Designing a minibinder against transcription elongation factor GreA

The target is GreA from Mycoplasmatota, possibly a single domain of it: MELNKNYLTQEGFKQLEKELENLIQVKRPEIIRLLQEARDQGDLSENADYDAAKAQQGEIETRIAEIQDILANAKLISDHQAKTKVTKVSLGSTVEIYDYSSKSNEKYTIVGTLEANPEEHKISNESPLALAIYGRLIGDECDVVGIEVPYRVKILKISNR

The starting binder is: NLIVSFYLSILKPLVSISNLLERIRDEISKKEDDDDVDEEEILFQKNIVYKILAIVTAMELLVIEKLEYYDHHHPDDDHVLEQDYDVLTSDQ

Predicted starting complex, target first:
């Protein structure tokens, strides 16, 4: 879904970069030294210090790989965008849209088909407009299709109560 | 010993690549301090570097696992782990 992308603030991204640098520049060399010291103590088959150091090494390398994957797929968002993209269009939402064909703002509430009432600006969740905007976020541009003359809208505002 | 030499010959270039990518990442990070920085371009460059690093790091771990297997089953080659550590920590 939308949460499969690694959305981070710039500060969050920089904090992960600092953790990664610490793991690579500090933790990894330290654990390598500890492994060598544990080997100098004797047989590896009965060396608890060696076993502990190997476990720690695994944790360090796993975290390094995890952070690299997060940063490789990261997208930056501002604090403002994060706040405005919290709400999705859903059943019961009141949505304000800009209709590019009419060049006007329109406001609708998405309801079940039995509750649809054009005079109250309540549209069915199965209507072409509702299908185009369902699950979308503020700022999305959507194509309303499945009608004789398709048109484009932009979601300006979402209220889910 | 010959098997160990093979895996070391693979590991050394991988570590060199990861070291190079870390230097490239550092150069990209220096650009972040400029007033005229294009933040989207910087992010794109960093995303590329981290994608390549993730691949290289995964390959390093696979090779290290093989080296550890042969060290565990060939105790007369105890220096294999020390060689792995030198390659991972040596800068040149």
């Amino acid at each position: 879904m939308e949460l499969n992308k690694n959305y981070l603030t710039q500060e969050g991204f920089k904090q992960l970069e600092k953790e990664l640098e610490n793991l690579i520049q500090v933790k990894r060399p330290e654990i390598i030294r500890l492994l060598q010291e544990a080997r100098d103590q004797g047989d590896l088959s009965e060396n608890a210090d060696y076993d502990a150091a190997k476990a720690q090494q695994g944790e360090i390398e796993t975290r390094i790989a995890e952070i690299q994957d997060i940063l490789a797929n990261a997208k930056l968002i501002s604090d403002h965008q994060a706040k405005t993209k919290v709400t999705k269009v859903s059943l019961g939402s009141t949505v304000e849209i800009y209709d590019y064909s009419s060049k006007s703002n329109e406001k609708y509430t998405i309801v079940g088909t039995l509750e649809a009432n054009p005079e109250e600006h309540k549209i069915s969740n199965e209507s072409p407009l509702a299908l185009a905007i369902y699950g979308r976020l503020i700022g999305d541009e959507c194509d309303v299709v499945g009608i004789e003359v398709p048109y484009r809208v932009k979601i300006l505002k979402i209220s889910n109560r | 010993n010959l098997i160990v030499s093979f895996y070391l010959s693979i590991l050394k270039p991988l570590v060199s690549i990861s070291n190079l990518l870390e230097r490239i990442r550092d150069e990209i990070s220096k650009k972040e301090d400029d007033d005229d920085v294009d933040e989207e371009e910087i992010l794109f460059q960093k995303n590329i570097v981290y994608k390549i690093l993730a691949i290289v790091t995964a390959m390093e771990l696979l090779v290290i696992e093989k080296l550890e297997y042969y060290d565990h089953h060939h105790p007369d080659d105890d220096h294999v782990l020390e060689q792995d550590y030198d390659v991972l920590t040596s800068d040149q």

All structures and binding effects described here are predicted by computation, and none has been measured.

1. With the starting binder as the reference, the first replacement is K46H, and predicted affinity falls sharply. Lys46, on the binder's second helix, lies against target Phe13 and forms a salt bridge with target Glu17. With histidine there, the binder cannot be placed reliably on the target. Being shorter and mostly uncharged, histidine probably cannot maintain that salt bridge.

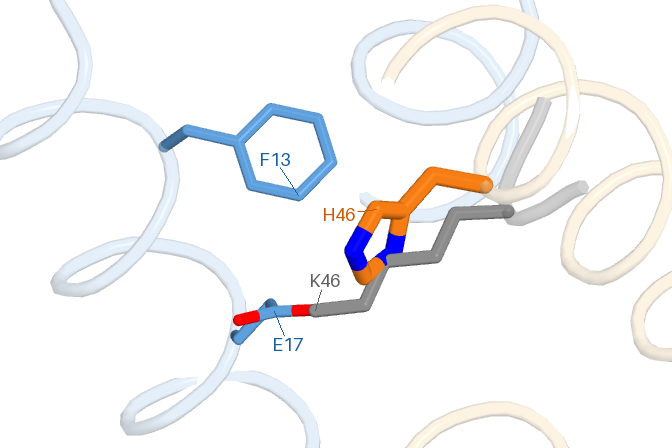
K46H beside target Phe13 and Glu17, with the old side chain in gray, the new one in orange and target residues in blue. The close-ups each come from a single predicted structure, whose polar contacts are dashed; the discussion ignores those that don't recur across predictions.

2. L61Y, further along the second helix, is predicted to strengthen binding. The leucine touches target Glu61, whereas tyrosine also reaches target Gln57, and its hydroxyl-bearing ring may suit these polar neighbours. Contacts change elsewhere too, including a new salt bridge from binder Glu32 to target Lys14, so the gain need not be local. This variant becomes the reference.

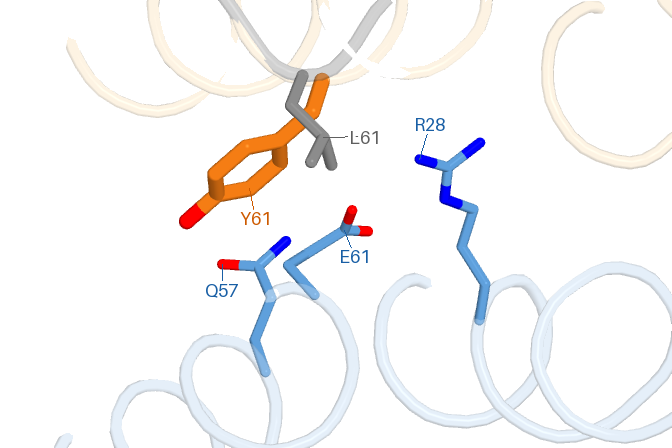
L61Y near target Arg28, Gln57 and Glu61, with the old binder laid onto the new pose.

3. D78H, in the loop after the binder's second helix, leaves predicted affinity about the same. The aspartate forms a salt bridge with target Arg39 but sits near the like charge of target Asp40; histidine simply rests against Arg39. Losing an attraction and a repulsion together may cancel out. The reference keeps Asp78.

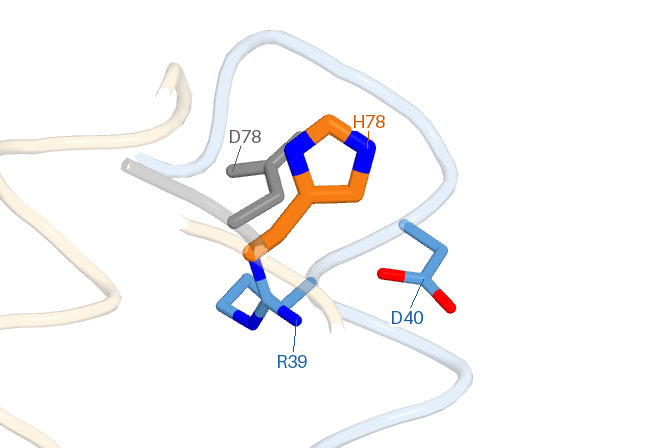
D78H with target Arg39 and Asp40.

4. The Y50W variant ranks far worse. Binder Tyr50, on the second helix, nestles among target Phe13, Glu17, Leu20, Leu71 and Ala72 and hydrogen-bonds to Glu17. Tryptophan yields no dependable model of the complex. It lacks the hydroxyl, and its larger ring system is probably too bulky for this site, so the tyrosine stays.

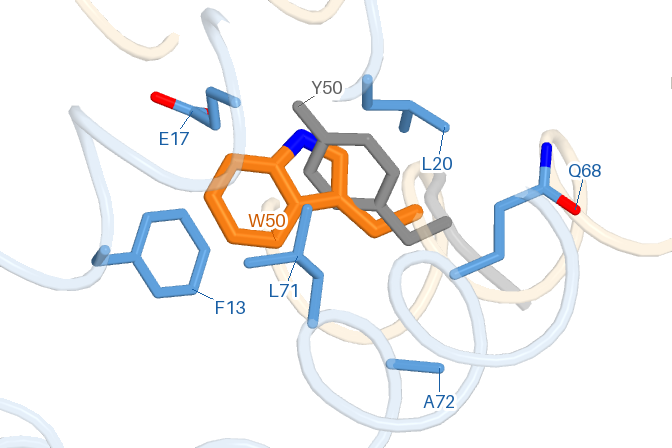
Y50W laid onto the earlier design's pose, among target Phe13, Glu17, Leu20, Gln68, Leu71 and Ala72.

5. N47R/P75K/D78I is predicted to weaken binding greatly and is set aside. In the reference, Asn47 on the second helix hydrogen-bonds to the target backbone at Leu71 and Ala72. In the binder's loop, Pro75 grazes target Arg39 and Asp78 pairs with its charge. The variant's placement is uncertain. Arginine may be too long for those backbone bonds, and a more positive loop may repel Arg39, but the effects cannot be separated.

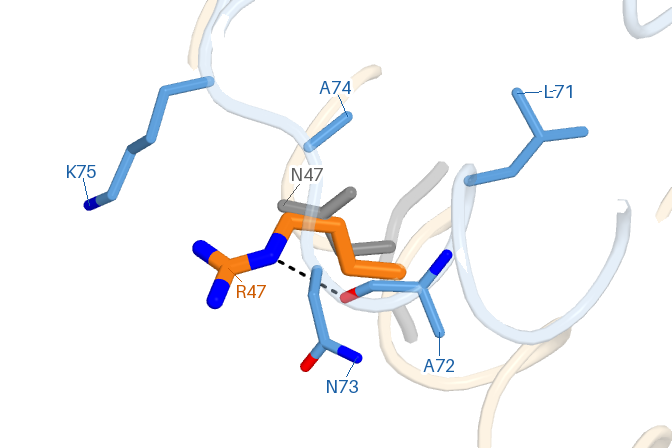
N47R beside the target stretch from Leu71 to Lys75.

6. With H72Y, at the end of the second helix, the modelled interface improves. The histidine contacts target Leu44, while the tyrosine meets the target's own Tyr50, and binder Glu82 gains a salt bridge with target Arg33. Contact between the aromatic rings plausibly helps seat this end of the helix. Tyr72 joins the reference.

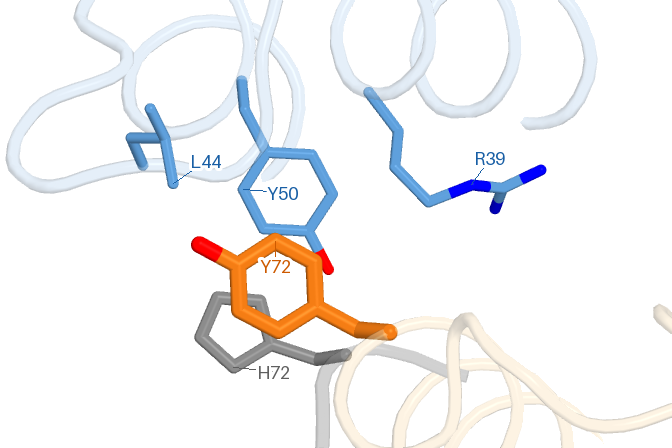
H72Y with target Arg39, Leu44 and Tyr50.

7. Next comes E22F/P75H, and predicted affinity rises. On the binder's first helix, Glu22 hydrogen-bonds to target Gln25; Phe22 instead lies against target Glu21 and Ile24. Binder Arg25 gains a salt bridge with target Glu17, while binder Glu82 loses its own. Neither residue at loop position 75 makes lasting contact, so nonpolar packing by the phenylalanine is the likelier cause, though it is not tested alone. Both replacements are carried forward.

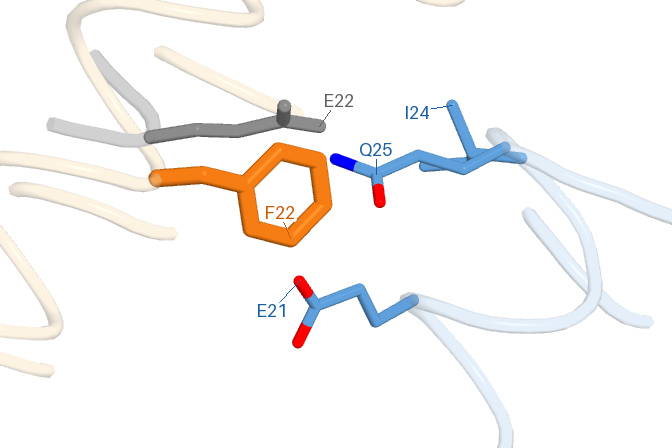
E22F with target Glu21, Ile24 and Gln25.

8. R25K/L53F/L88I ranks about level with the reference and is not kept. Binder Arg25 forms salt bridges with target Glu17 and Glu21, which lysine only brushes. On the second helix, Phe53 reaches target Ile24, where leucine only skims target Leu20 and Gln68. On the third, Ile88 gives up the leucine's contact with target Pro29. Gains and losses may offset each other.

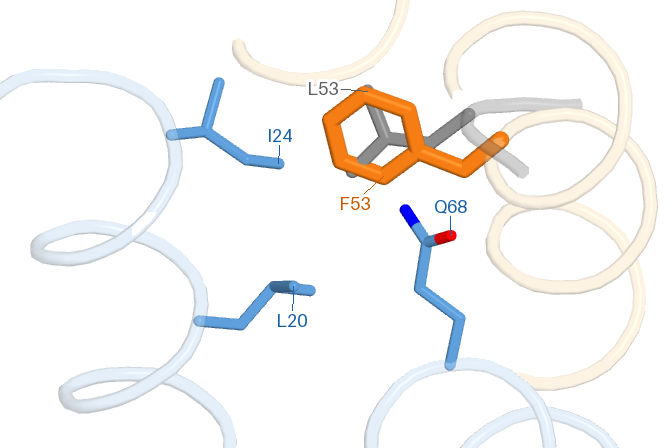
L53F with target Leu20, Ile24 and Gln68.

9. For N47H/E68Q, predicted affinity is essentially unchanged. Binder His47 moves the backbone hydrogen bond from target Leu71 to Ala74 and touches Asn73 as well as Ala72. Late in the second helix, Gln68 trades the glutamate's salt bridge with target Lys54 for a hydrogen bond and keeps the bond to target Gln57. Similar polar contacts seem to substitute for the old ones, and the reference stands.

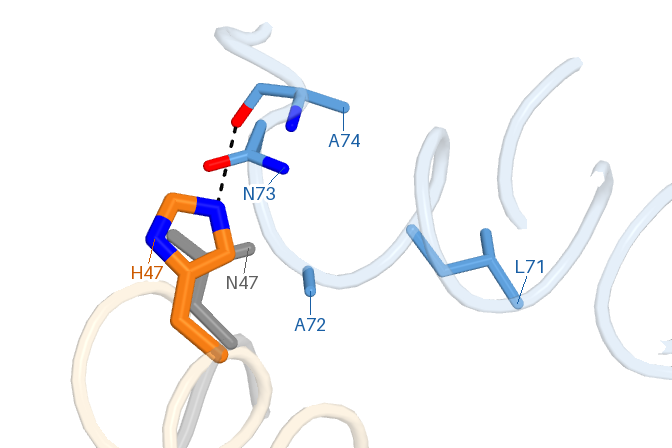
N47H with target Leu71, Ala72, Asn73 and Ala74.

10. With K51P/Y61Q/H75P, the modelled interface deteriorates badly. Binder Pro51 loses the lysine's packing and hydrogen bond to target Ala72, Gln61 no longer reaches target Gln57, and Pro75 only grazes target Arg39. The binder shifts, breaking the salt bridge between its Lys46 and target Glu17. Proline within the second helix is the main suspect, since it cannot donate a helical hydrogen bond, but its effect is not isolated. Nothing is retained.

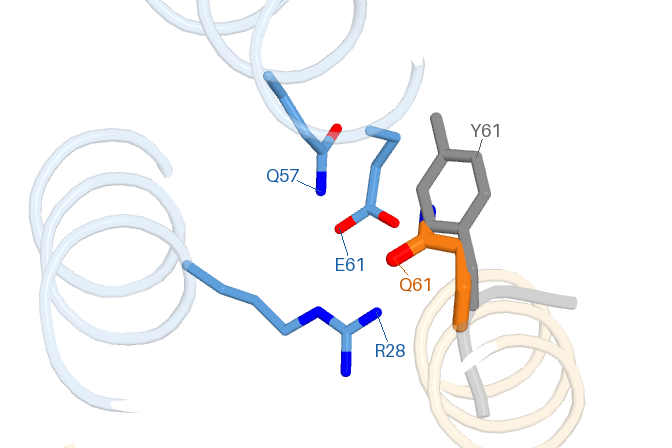
Y61Q with target Arg28, Gln57 and Glu61.

11. L43F/Y61L ranks worse and is dropped. Leu43, early in the binder's second helix, fits against target Phe13, Lys75 and Leu76, and phenylalanine adds Ala74 to these. Binder Leu61 loses the tyrosine's contact with target Gln57, and binder Thr89 parts from target Pro29. This variant alone cannot tell us which replacement is costly.

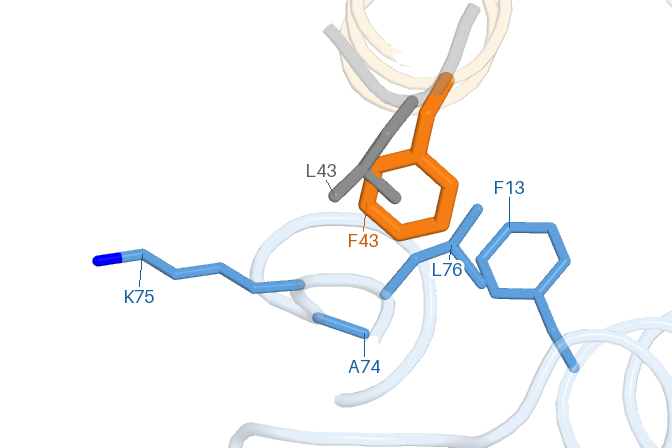
L43F with target Phe13, Ala74, Lys75 and Leu76.

12. Y61L by itself makes little difference to predicted affinity. Leucine keeps the contact with target Glu61 and loses Gln57, so the tyrosine's earlier advantage seems to depend on the rest of the binder. This also points to L43F, alone or in combination, as the liability in the previous variant, perhaps because a rigid ring fits less well. The reference retains Tyr61.

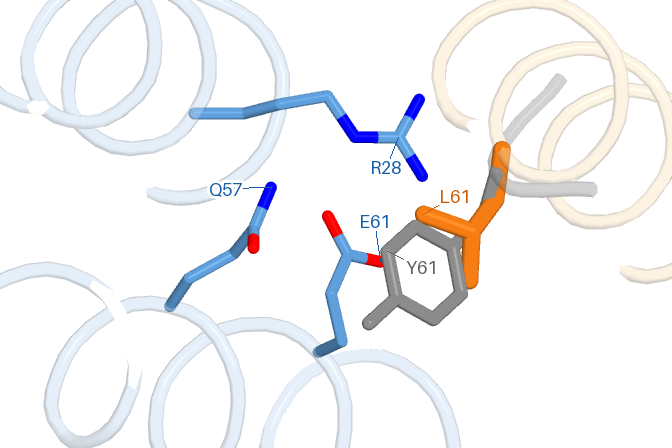
Y61L with target Arg28, Gln57 and Glu61.

13. With N47H/H75P/D84I, predicted affinity increases. Binder His47 again bonds to the backbone of target Ala74 in place of Leu71. Where His75 has no lasting contact, Pro75 makes a backbone hydrogen bond to target Arg39, as does binder His74. On the third helix, Ile84 meets target Ile32, whereas the aspartate has no steady partner. That hydrophobic pairing and a better-seated loop are both plausible causes, and neither is isolated. All three replacements enter the reference.

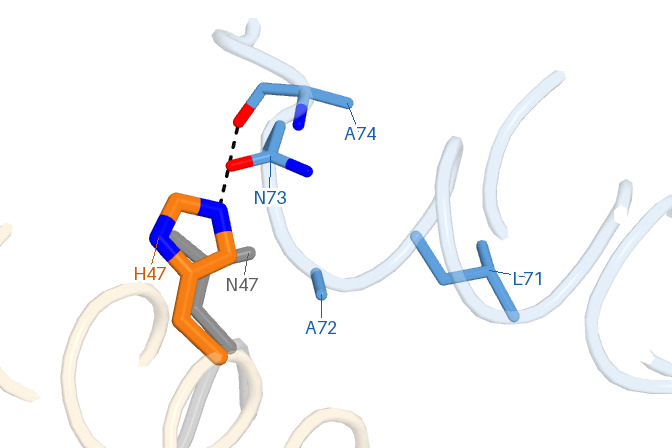
N47H against the target segment from Leu71 to Ala74.

14. L81F, on the third helix, ranks about the same. Leucine touches target Leu35 and Gln36, and phenylalanine extends to target Ile32, Arg39 and Tyr50 as well. However, binder His74 and Asp77 lose their backbone hydrogen bonds to Arg39, so the wider packing may come at the loop's expense. Leu81 stays.

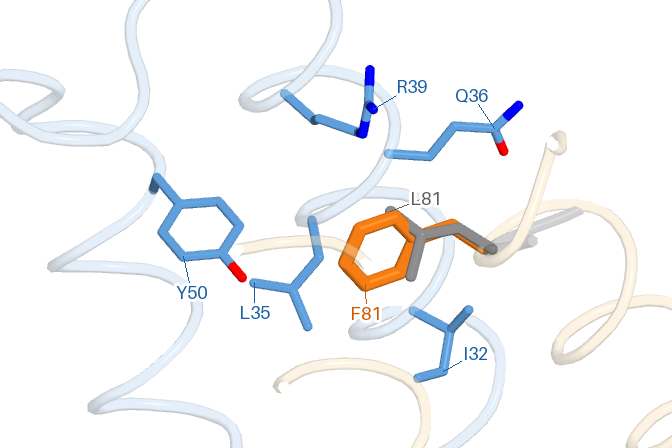
L81F among target Ile32, Leu35, Gln36, Arg39 and Tyr50.

15. With H47Y/E60F, predicted affinity decreases steeply. Binder Tyr47 still touches target Ala72 but loses Asn73 and the backbone bond to Ala74. Midway along the second helix, Phe60 rests against target Arg28, where the glutamate forms a salt bridge. Each replacement gives up a specific polar interaction for aromatic bulk, and either or both may be responsible. The reference is unchanged.

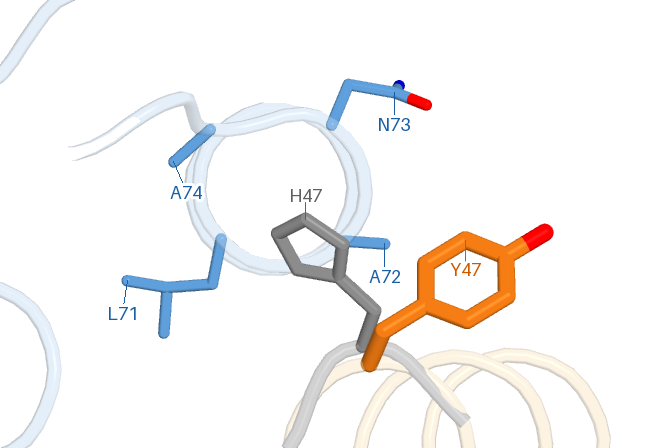
H47Y with target Leu71, Ala72, Asn73 and Ala74.

The best design overall is variant 13, which differs from the start by E22F/N47H/L61Y/H72Y/D84I. It ranks far better than the start, and its interface is modelled with confidence.

Its sequence is: NLIVSFYLSILKPLVSISNLLFRIRDEISKKEDDDDVDEEEILFQKHIVYKILAIVTAMEYLVIEKLEYYDYHHPDDDHVLEQIYDVLTSDQ

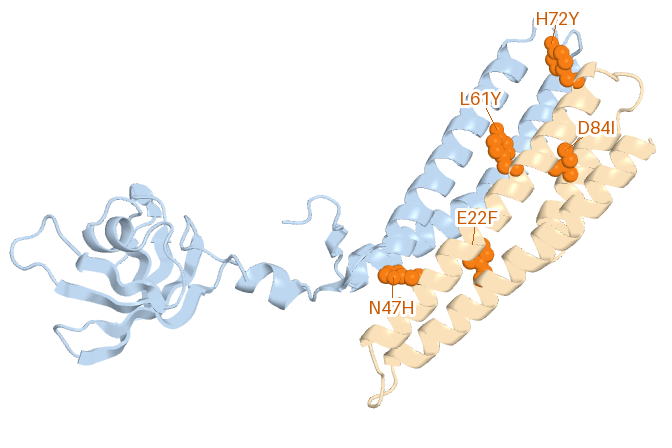
The whole final complex, with the target in pale blue, the binder in pale orange and side chains that differ from the start as orange spheres.

So what does GreA want from a binder? The predictions favor a long second helix that brings Leu43, Lys46 and Tyr50 to the patch around target Phe13 and Glu17: an aliphatic side chain, a long positive one, and a ring with a hydroxyl. Binder position 47 suits a compact polar residue, asparagine or histidine, that can bond to the target backbone. Further along, the best design pairs its Glu60 with target Arg28 and its Tyr72 with target Tyr50. Binder position 61 accepts tyrosine or leucine, with tyrosine ahead in only one setting.

On the flanking helices, the predictions favor designs with hydrophobic residues at binder positions 22 and 84, facing target Ile24 and Ile32, together with a loop whose backbone engages target Arg39, although these features arrive in combined variants. They argue against histidine at binder position 46 and tryptophan at 50. Less certainly, they also argue against phenylalanine at 43, arginine or tyrosine at 47, proline inside the second helix, and loss of the negative charge at 60. A larger side chain that touches more of this target does not reliably raise predicted affinity, particularly when a hydrogen bond or salt bridge is lost in exchange.